# Mutating a minibinder against an actinomycete DNA helicase II

The target was DNA helicase II from Actinomycetes, possibly a single domain of it: MPRLAFAQSFWDGYDTLDKPVRAGMRKAMAKFQALSVAELNADKGLHLESVEKARDPRMRTIRVTDFWRGVVLAPDDGGSDTFLLVNVLPHRRLHLGGEAPVQREHRDPGPGGA

The starting binder was a helical protein of 72 residues: SEEEEEDEEFIDKVFSKMKKLQKLLNEGKITLKEVKEILKKQVEKKGKLSKKTREFLDFIIDNFELVKDLNQ

Here is the predicted structure of the unmutated complex.
Amino acid sequence: MPRLAFAQSFWDGYDTLDKPVRAGMRKAMAKFQALSVAELNADKGLHLESVEKARDPRMRTIRVTDFWRGVVLAPDDGGSDTFLLVNVLPHRRLHLGGEAPVQREHRDPGPGGA
Amino acid sequence: SEEEEEDEEFIDKVFSKMKKLQKLLNEGKITLKEVKEILKKQVEKKGKLSKKTREFLDFIIDNFELVKDLNQ
């Protein structure tokens, strides 16, 4: 039975999201309520996957929307089944190293609030 | 639907409180037991809330933890 703990950085990030991204984040969080660890790893919609070259080898991403990902730290070996939800970020910001971002909050498919 | 939108707004209200309480918890200014009691009361006081949303919030509240060393 997986647990899902939350970092302050997750709450800070969540607070900045538009409503559709918030809804996707909640849907992804609900999968941790509904699924075992094995099922989470196999869930194609959640798309739980490792991050190459991450400083923390526990780092995983999960799909929130087409353009947004949640960042979690997977439990270590040794019997913990707690995932730590660290943040929620645009997909392009998950490049570790040379990425080519246009703007930080550049509206992906959405219009700006202005 | 209006019911779903009201539930989503309430979830966001609870999450806003979680943000504040997580900070206090991490700073040692409140205990985990107190955090969970505050959050459970907030959810309990909401008279009109779908079962799905109540169960989701109970799950999130039950998983609250002290997270002092994010850095890892």

On the target, the site spanned a helical face bearing Trp11, Tyr14, Arg22, Arg26 and Met29, and neighbouring strands carrying Arg3, Leu4, Phe6 and Leu84. The binder laid its first helix along the helical face, while its third and fourth helices reached across to the strands.

All structures here were computed, and every effect on binding is a judgement drawn from a model's assessment of the interface, not a measurement. Each design was compared with the parent sequence, meaning the best one up to that point.

## Helices 1 and 3 on the target's helical face

The first design was E8K/F15N. Binder Glu8 had formed a salt bridge with target Arg26, and binder Phe15 had rested against the target's Trp11, Tyr14, Arg26 and Met29. The design ranked far lower than the parent sequence. No reliable pose emerged, so there were no new contacts to read. Swapping a buried aromatic ring for a small amide could have been costly, as could reversing a charge, but this pair could not separate the two.

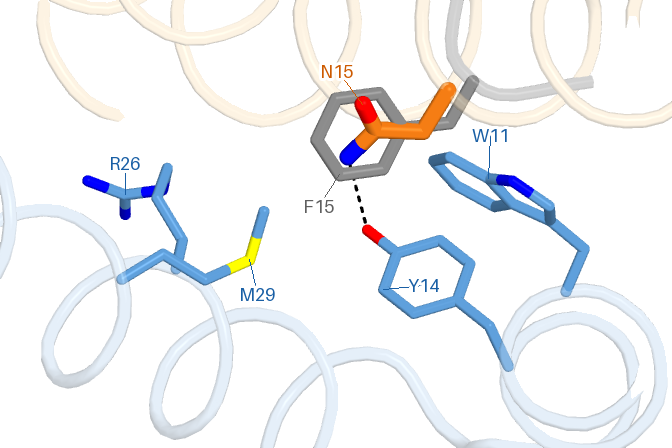
F15N beside target Trp11, Tyr14, Arg26 and Met29, with the old side chain in gray, the new one in orange and target residues in blue. The close-ups each come from a single predicted structure, whose polar contacts are dashed; the text follows the consensus of the predictions, so the two can differ.

Next came D12S/E55Y. Binder Asp12 had hydrogen-bonded to target Tyr14 and paired with both Arg22 and Arg26, while binder Glu55 shared a backbone hydrogen bond with target Gln33. This one also ranked far lower. Tyr55 kept that bond and added packing on Gln33, but Ser12 only grazed Arg22. The missing carboxylate was the likelier cause, since a short, neutral serine cannot offset the arginines' charge.

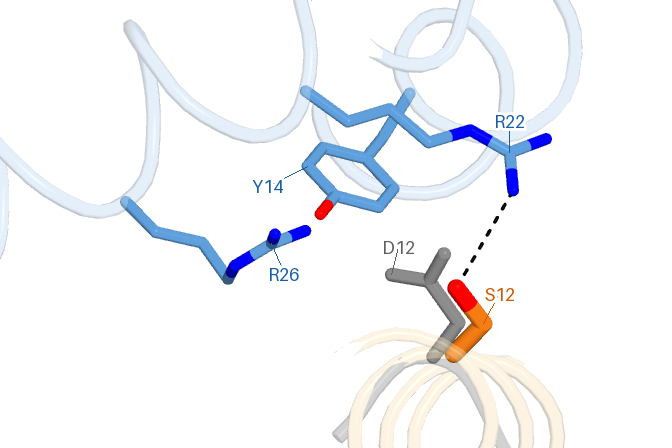
D12S with target Tyr14, Arg22 and Arg26.

F59W/N63A altered helix 3. Binder Phe59 had packed on target Leu4, Phe32 and Gln33, and binder Asn63 had leaned on target Arg3 while hydrogen-bonding to the Leu4 backbone. The pair ranked lower. Trp59 kept the same partners, whereas Ala63 hardly reached the strand. The binder's Glu55 bond and its Phe64 contact with target Trp11 also disappeared. Either the bulkier ring or the lost amide may have shifted the helix.

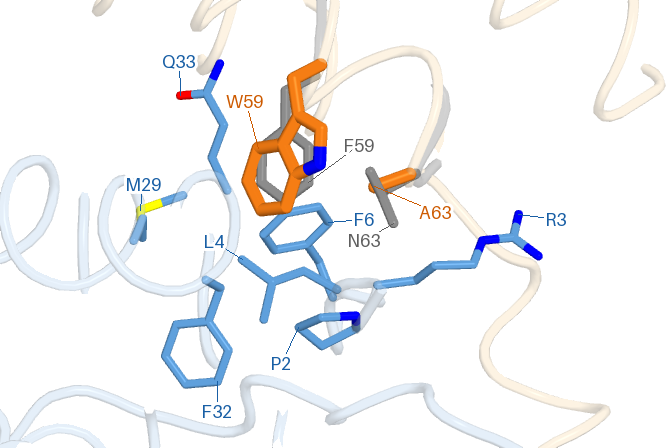
F59W/N63A among target Arg3, Leu4, Phe32 and Gln33.

E5A/F15L combined binder Glu5, which had no steady target contact, with Phe15 in its aromatic niche. The ranking fell a long way. Ala5 stayed clear of the target, and Leu15 still met Trp11, Tyr14 and Arg26 but no longer Met29. Binder Gln22 and Phe64 also lost interactions with Trp11. Position 15 was the natural suspect: leucine is hydrophobic, but probably lacked the reach and flat face this niche favored.

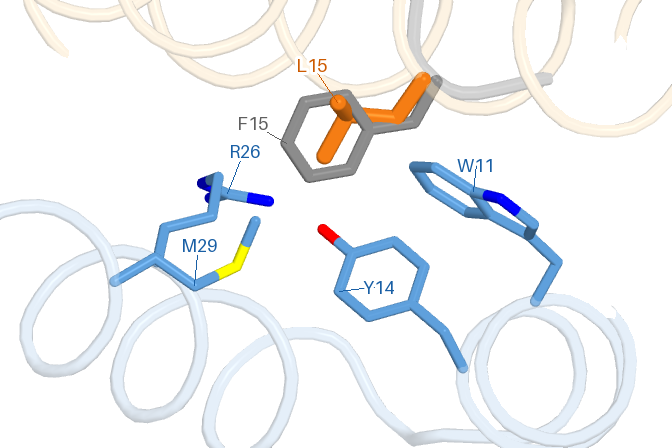
F15L with target Trp11, Tyr14, Arg26 and Met29.

E8R/E55M replaced the glutamates that had contacted target Arg26 and Gln33, respectively. The design ranked about level with the parent sequence. Arg8 still packed on Arg26 despite their like charges, and Met55 retained the backbone bond. The Glu8 salt bridge therefore looked dispensable, which pointed toward F15N as the trouble in the first design.

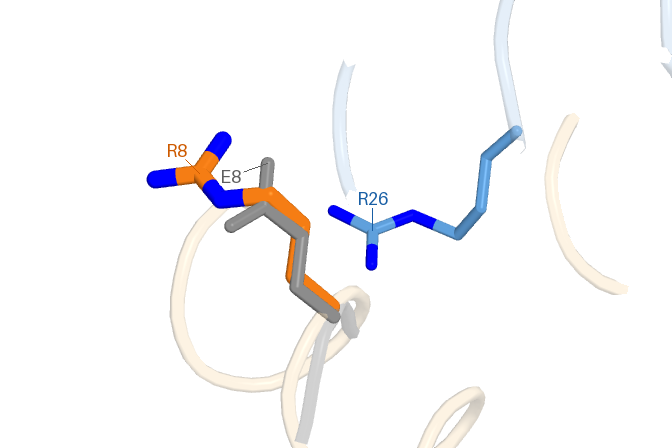
E8R next to target Arg26.

## The contacts around target Trp11 and Arg3

In Q22L/N63D, one mutation removed binder Gln22, which had packed on target Gln8 and Trp11 and hydrogen-bonded to the latter. The other replaced Asn63, the partner of target Arg3 and Leu4. This design ranked far lower. Leu22 touched only Gln8, Asp63 kept only the Arg3 packing, and binder Phe64 came away from Trp11. Neither new side chain can normally donate a hydrogen bond, and the lost polar contacts or looser packing around Trp11 may have mattered.

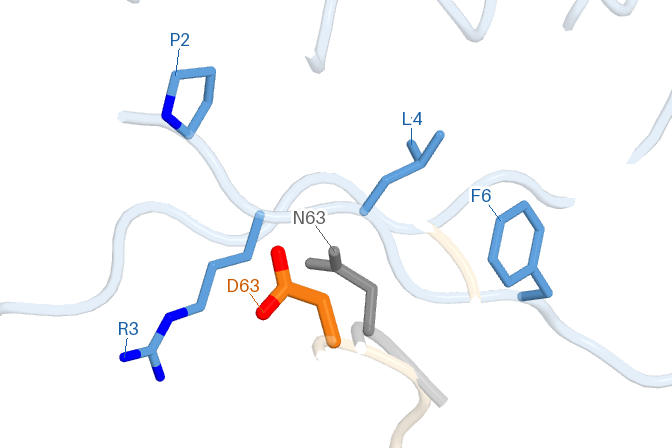
N63D near target Arg3, Leu4 and Phe6.

D12V/E65F exchanged acids for hydrophobic residues: binder Asp12 had engaged target Tyr14, Arg22 and Arg26, and binder Glu65 had formed a salt bridge with target Arg3. It placed far below the parent sequence. Val12 merely brushed Arg22, and Phe65 found no lasting partner. As with serine, the arginines had lost their aspartate, although losing Glu65 could have added to the drop.

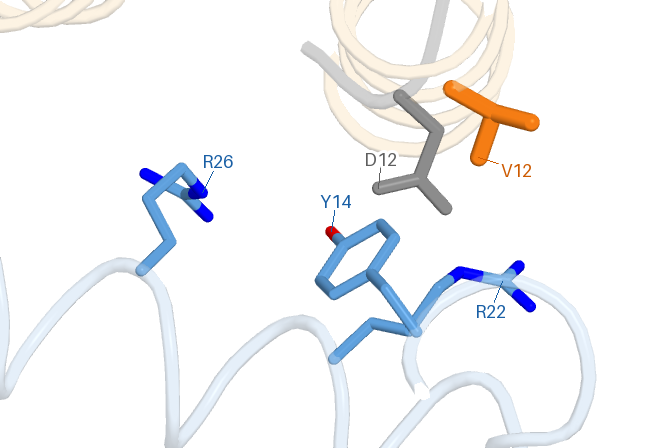
D12V with target Tyr14, Arg22 and Arg26.

Q22F/E65N changed the binder's hydrogen-bonding partner for target Trp11 and its salt-bridge partner for Arg3. The result ranked lower. Phe22 spread over target Ala7, Gln8 and Trp11 without a hydrogen bond, Asn65 made no steady contact, and binder Lys19 lost its backbone bond with Gln8. Extra packing apparently did not repay the polar losses.

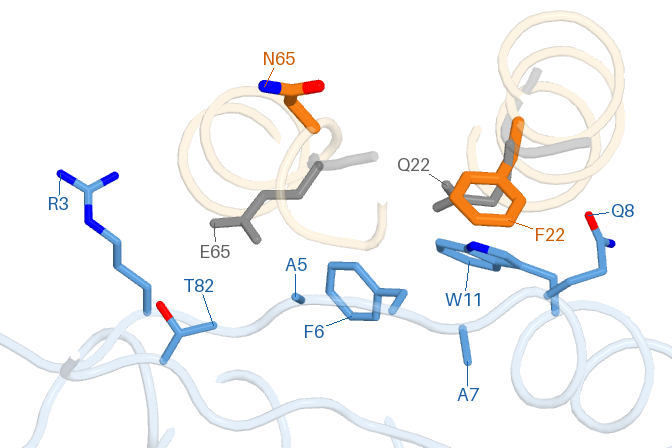
Q22F/E65N with target Arg3, Ala7, Gln8 and Trp11.

## Helix 4 and the hydrophobic middle of the site

M18A/N71L shortened binder Met18, which had packed on target Trp11, and replaced Asn71, which had no consistent contact. The design ranked higher and became the parent sequence. Ala18 still touched Trp11, and Leu71 settled against target Leu84. Binder Leu70 gained packing on target Thr82 and a backbone hydrogen bond with Arg58, while binder Phe64 reached target Phe6. Leucine may have anchored helix 4 on a hydrophobic patch, or alanine may have allowed a closer fit; neither was tried alone.

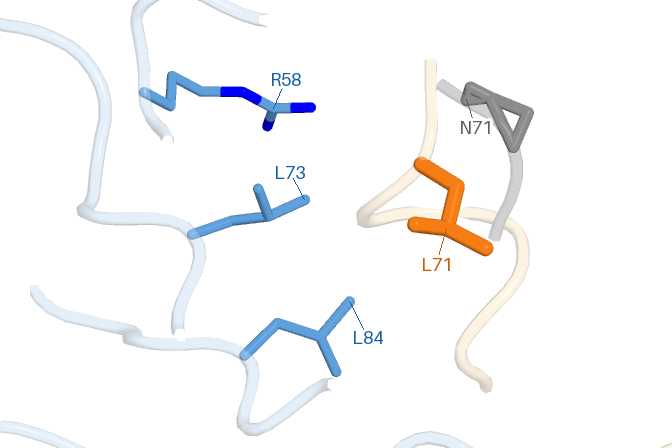
N71L with target Arg58, Leu73 and Leu84, the old binder laid onto the new pose.

On that background, D12I/F56L removed the aspartate facing the target's arginines and binder Phe56, which had covered target Arg26, Met29 and Ala30. It ranked far lower. Ile12 scarcely met Arg22, Leu56 lost Ala30, and binder Lys19 parted from target Asp15. Binder Glu8 picked up a salt bridge with Arg22, evidently without making up the difference. The recurring pattern implicated position 12, though the smaller side chain at 56 may have contributed.

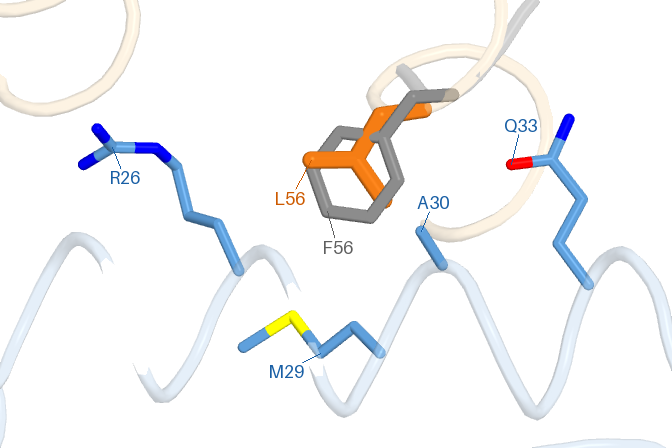
F56L with target Arg26, Met29, Ala30 and Gln33.

F59E/D62A targeted binder Phe59, on the target's Leu4, Phe32 and Gln33, and binder Asp62, which by then shared a backbone hydrogen bond with target Arg3. The ranking was essentially unchanged. Glu59 touched only Gln33, Ala62 had no steady contact, and binder Asn63 lost its bond to Leu4. Binder Phe56 gained contacts with Gln33, which perhaps compensated, but the contacts did not fully explain this tolerance. It did caution against blaming the earlier Asn63 results on that hydrogen bond alone.

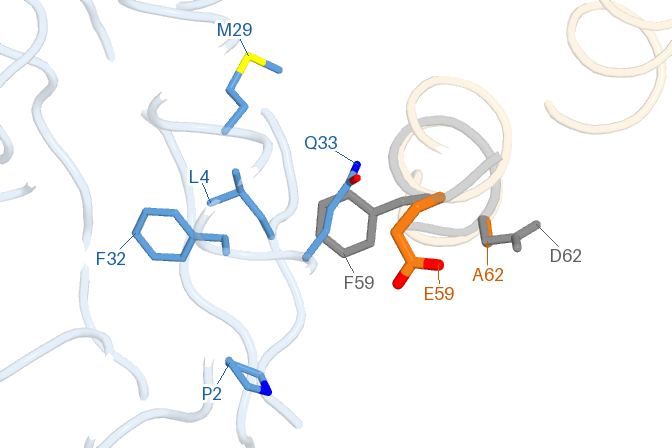
F59E/D62A with target Leu4, Met29, Phe32 and Gln33.

F15D/V67P changed binder Phe15, now packed on target Trp11, Tyr14 and Met29, and binder Val67, which lay on target Ala7 and Leu84. The design ranked far beneath the parent sequence. Asp15 in the binder formed a hydrogen bond with Tyr14 and a salt bridge with Arg26, but missed Met29, and binder Asp12 and Glu8 lost their respective bonds to those same partners. The new acid seemed to compete with its neighbours while giving up hydrophobic contact. Pro67 only skimmed target Phe6 and Leu84, and may also have disturbed helix 4.

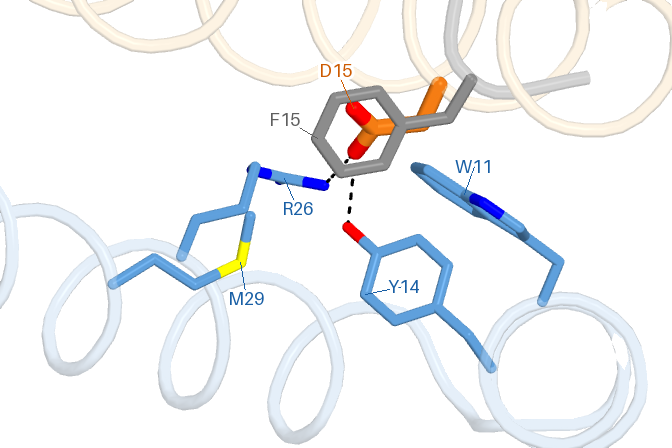
F15D with target Trp11, Tyr14, Arg26 and Met29.

F56M/D62S replaced the ring over target Arg26, Met29 and Ala30, along with the aspartate beside target Arg3. This ranked lower. Met56 retained only Arg26, and Ser62 made slight contact with Arg3. Binder Gln22 lost its hydrogen bond to target Trp11, and Phe64 left target Phe6. Since alanine at 62 had been tolerated, the flexible methionine's poorer coverage was the more plausible cause.

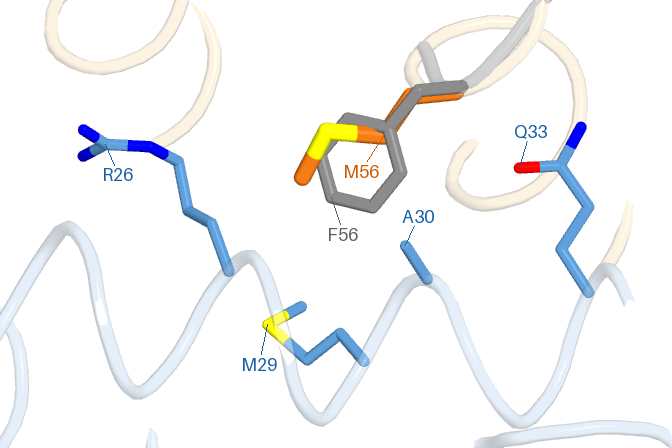
F56M with target Arg26, Met29, Ala30 and Gln33.

## The ends of helix 1 and the binder's C-terminal stretch

K23R/F64M involved binder Lys23, which had a backbone hydrogen bond with target Gln8, and binder Phe64, in the loop against target Phe6 and Trp11. The design ranked higher and took over as the parent sequence. Arg23 kept the bond, packed on Gln8 and formed a salt bridge with the target's own Asp12. Met64 preserved both aromatic partners. Arginine's longer reach offered the more visible explanation, but a flexible methionine could also have fitted the rings better.

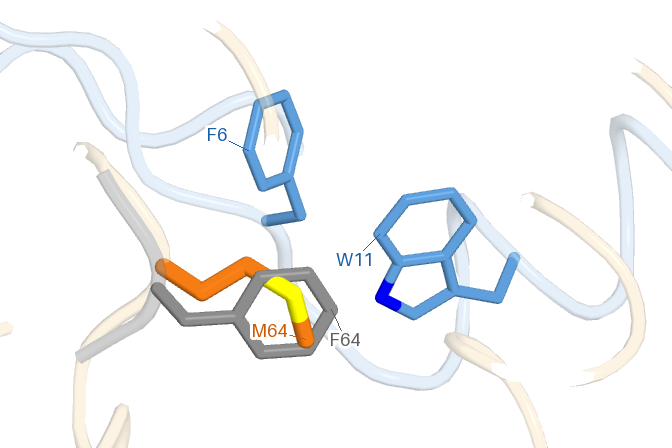
F64M with target Phe6 and Trp11.

E8W/L71W put tryptophans in place of binder Glu8, paired with target Arg26, and binder Leu71, on target Leu84. It ranked below the parent sequence. Trp8 packed on target Lys19 and Arg26, while Trp71 traded Leu84 for target Leu73 and Val86. Binder Leu70 lost its contacts with Arg58 and Thr82, suggesting that the large ring had displaced the end of helix 4. A cost from Trp8 could not be excluded.

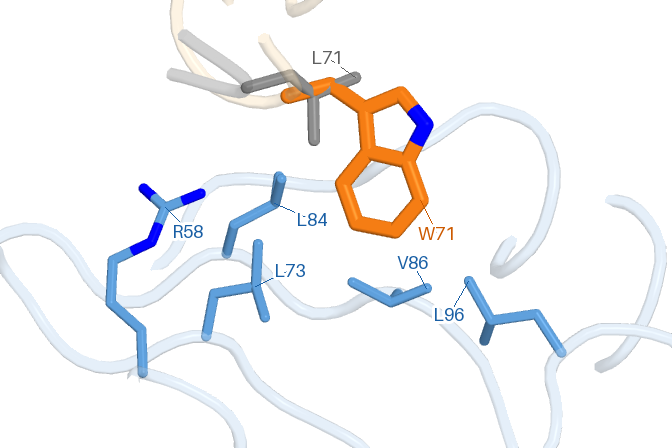
L71W with target Arg58, Leu73, Leu84 and Val86.

E8A/E37K removed the binder's Glu8 salt bridge with target Arg26 and reversed the charge of binder Glu37, which had no regular contact. The design ranked on a par with the parent sequence. Ala8 hardly touched Arg26 and Lys37 remained off the interface, further evidence that position 8 contributed little.

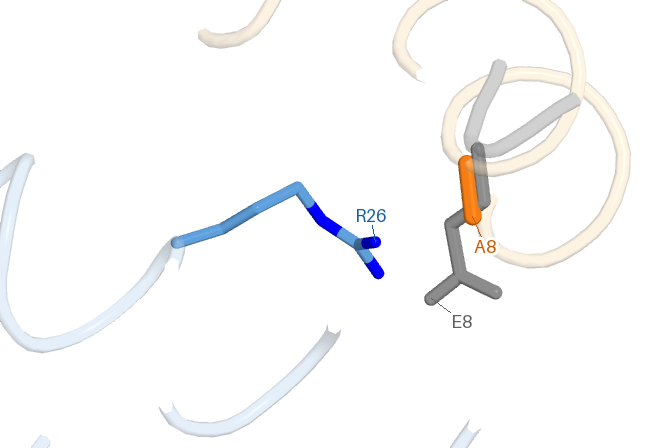
E8A next to target Arg26.

## What the target favored

The best design carried M18A/K23R/F64M/N71L and ranked higher than the start, with a confidently predicted interface: SEEEEEDEEFIDKVFSKAKKLQRLLNEGKITLKEVKEILKKQVEKKGKLSKKTREFLDFIIDNMELVKDLLQ

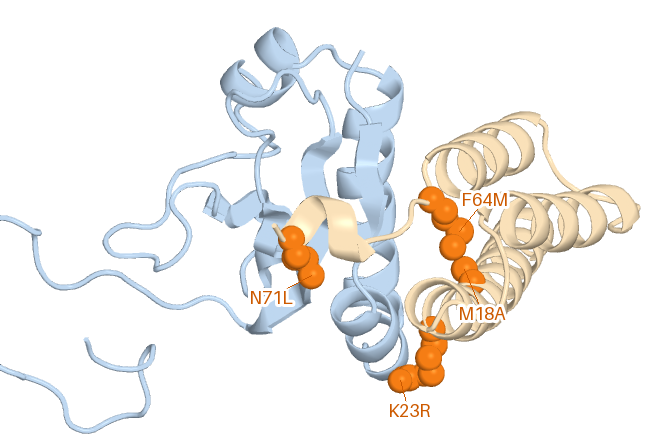
The final complex, with the target in pale blue, the binder in pale orange and side chains that differ from the start as orange spheres.

Because mutations came in pairs, each preference is an inference. The predictions most clearly favored an aspartate at binder position 12, facing target Tyr14, Arg22 and Arg26, and a phenylalanine at 15, against Trp11, Tyr14 and Met29. Every design that replaced either ranked far lower. More tentatively, they favored Phe56 over the target's Met29 and Ala30, Gln22 at Trp11, and Asn63 and Glu65 beside Arg3.

The higher-ranking designs paired a small residue at 18 with a leucine at 71, against target Leu84, and an arginine at 23, reaching target Asp12, with a methionine at 64. Binder positions 8, 37, 55, 59 and 62 each accepted at least one substitution with little change.

The predictions argued against neutral residues at 12, smaller or polar ones at 15, nonaromatic ones at 56 and, less certainly, tryptophan at 71 or proline at 67. Overall, they favored an acid for the target's paired arginines, rings on its helical hydrophobic patch, and medium-sized aliphatic side chains on its strands.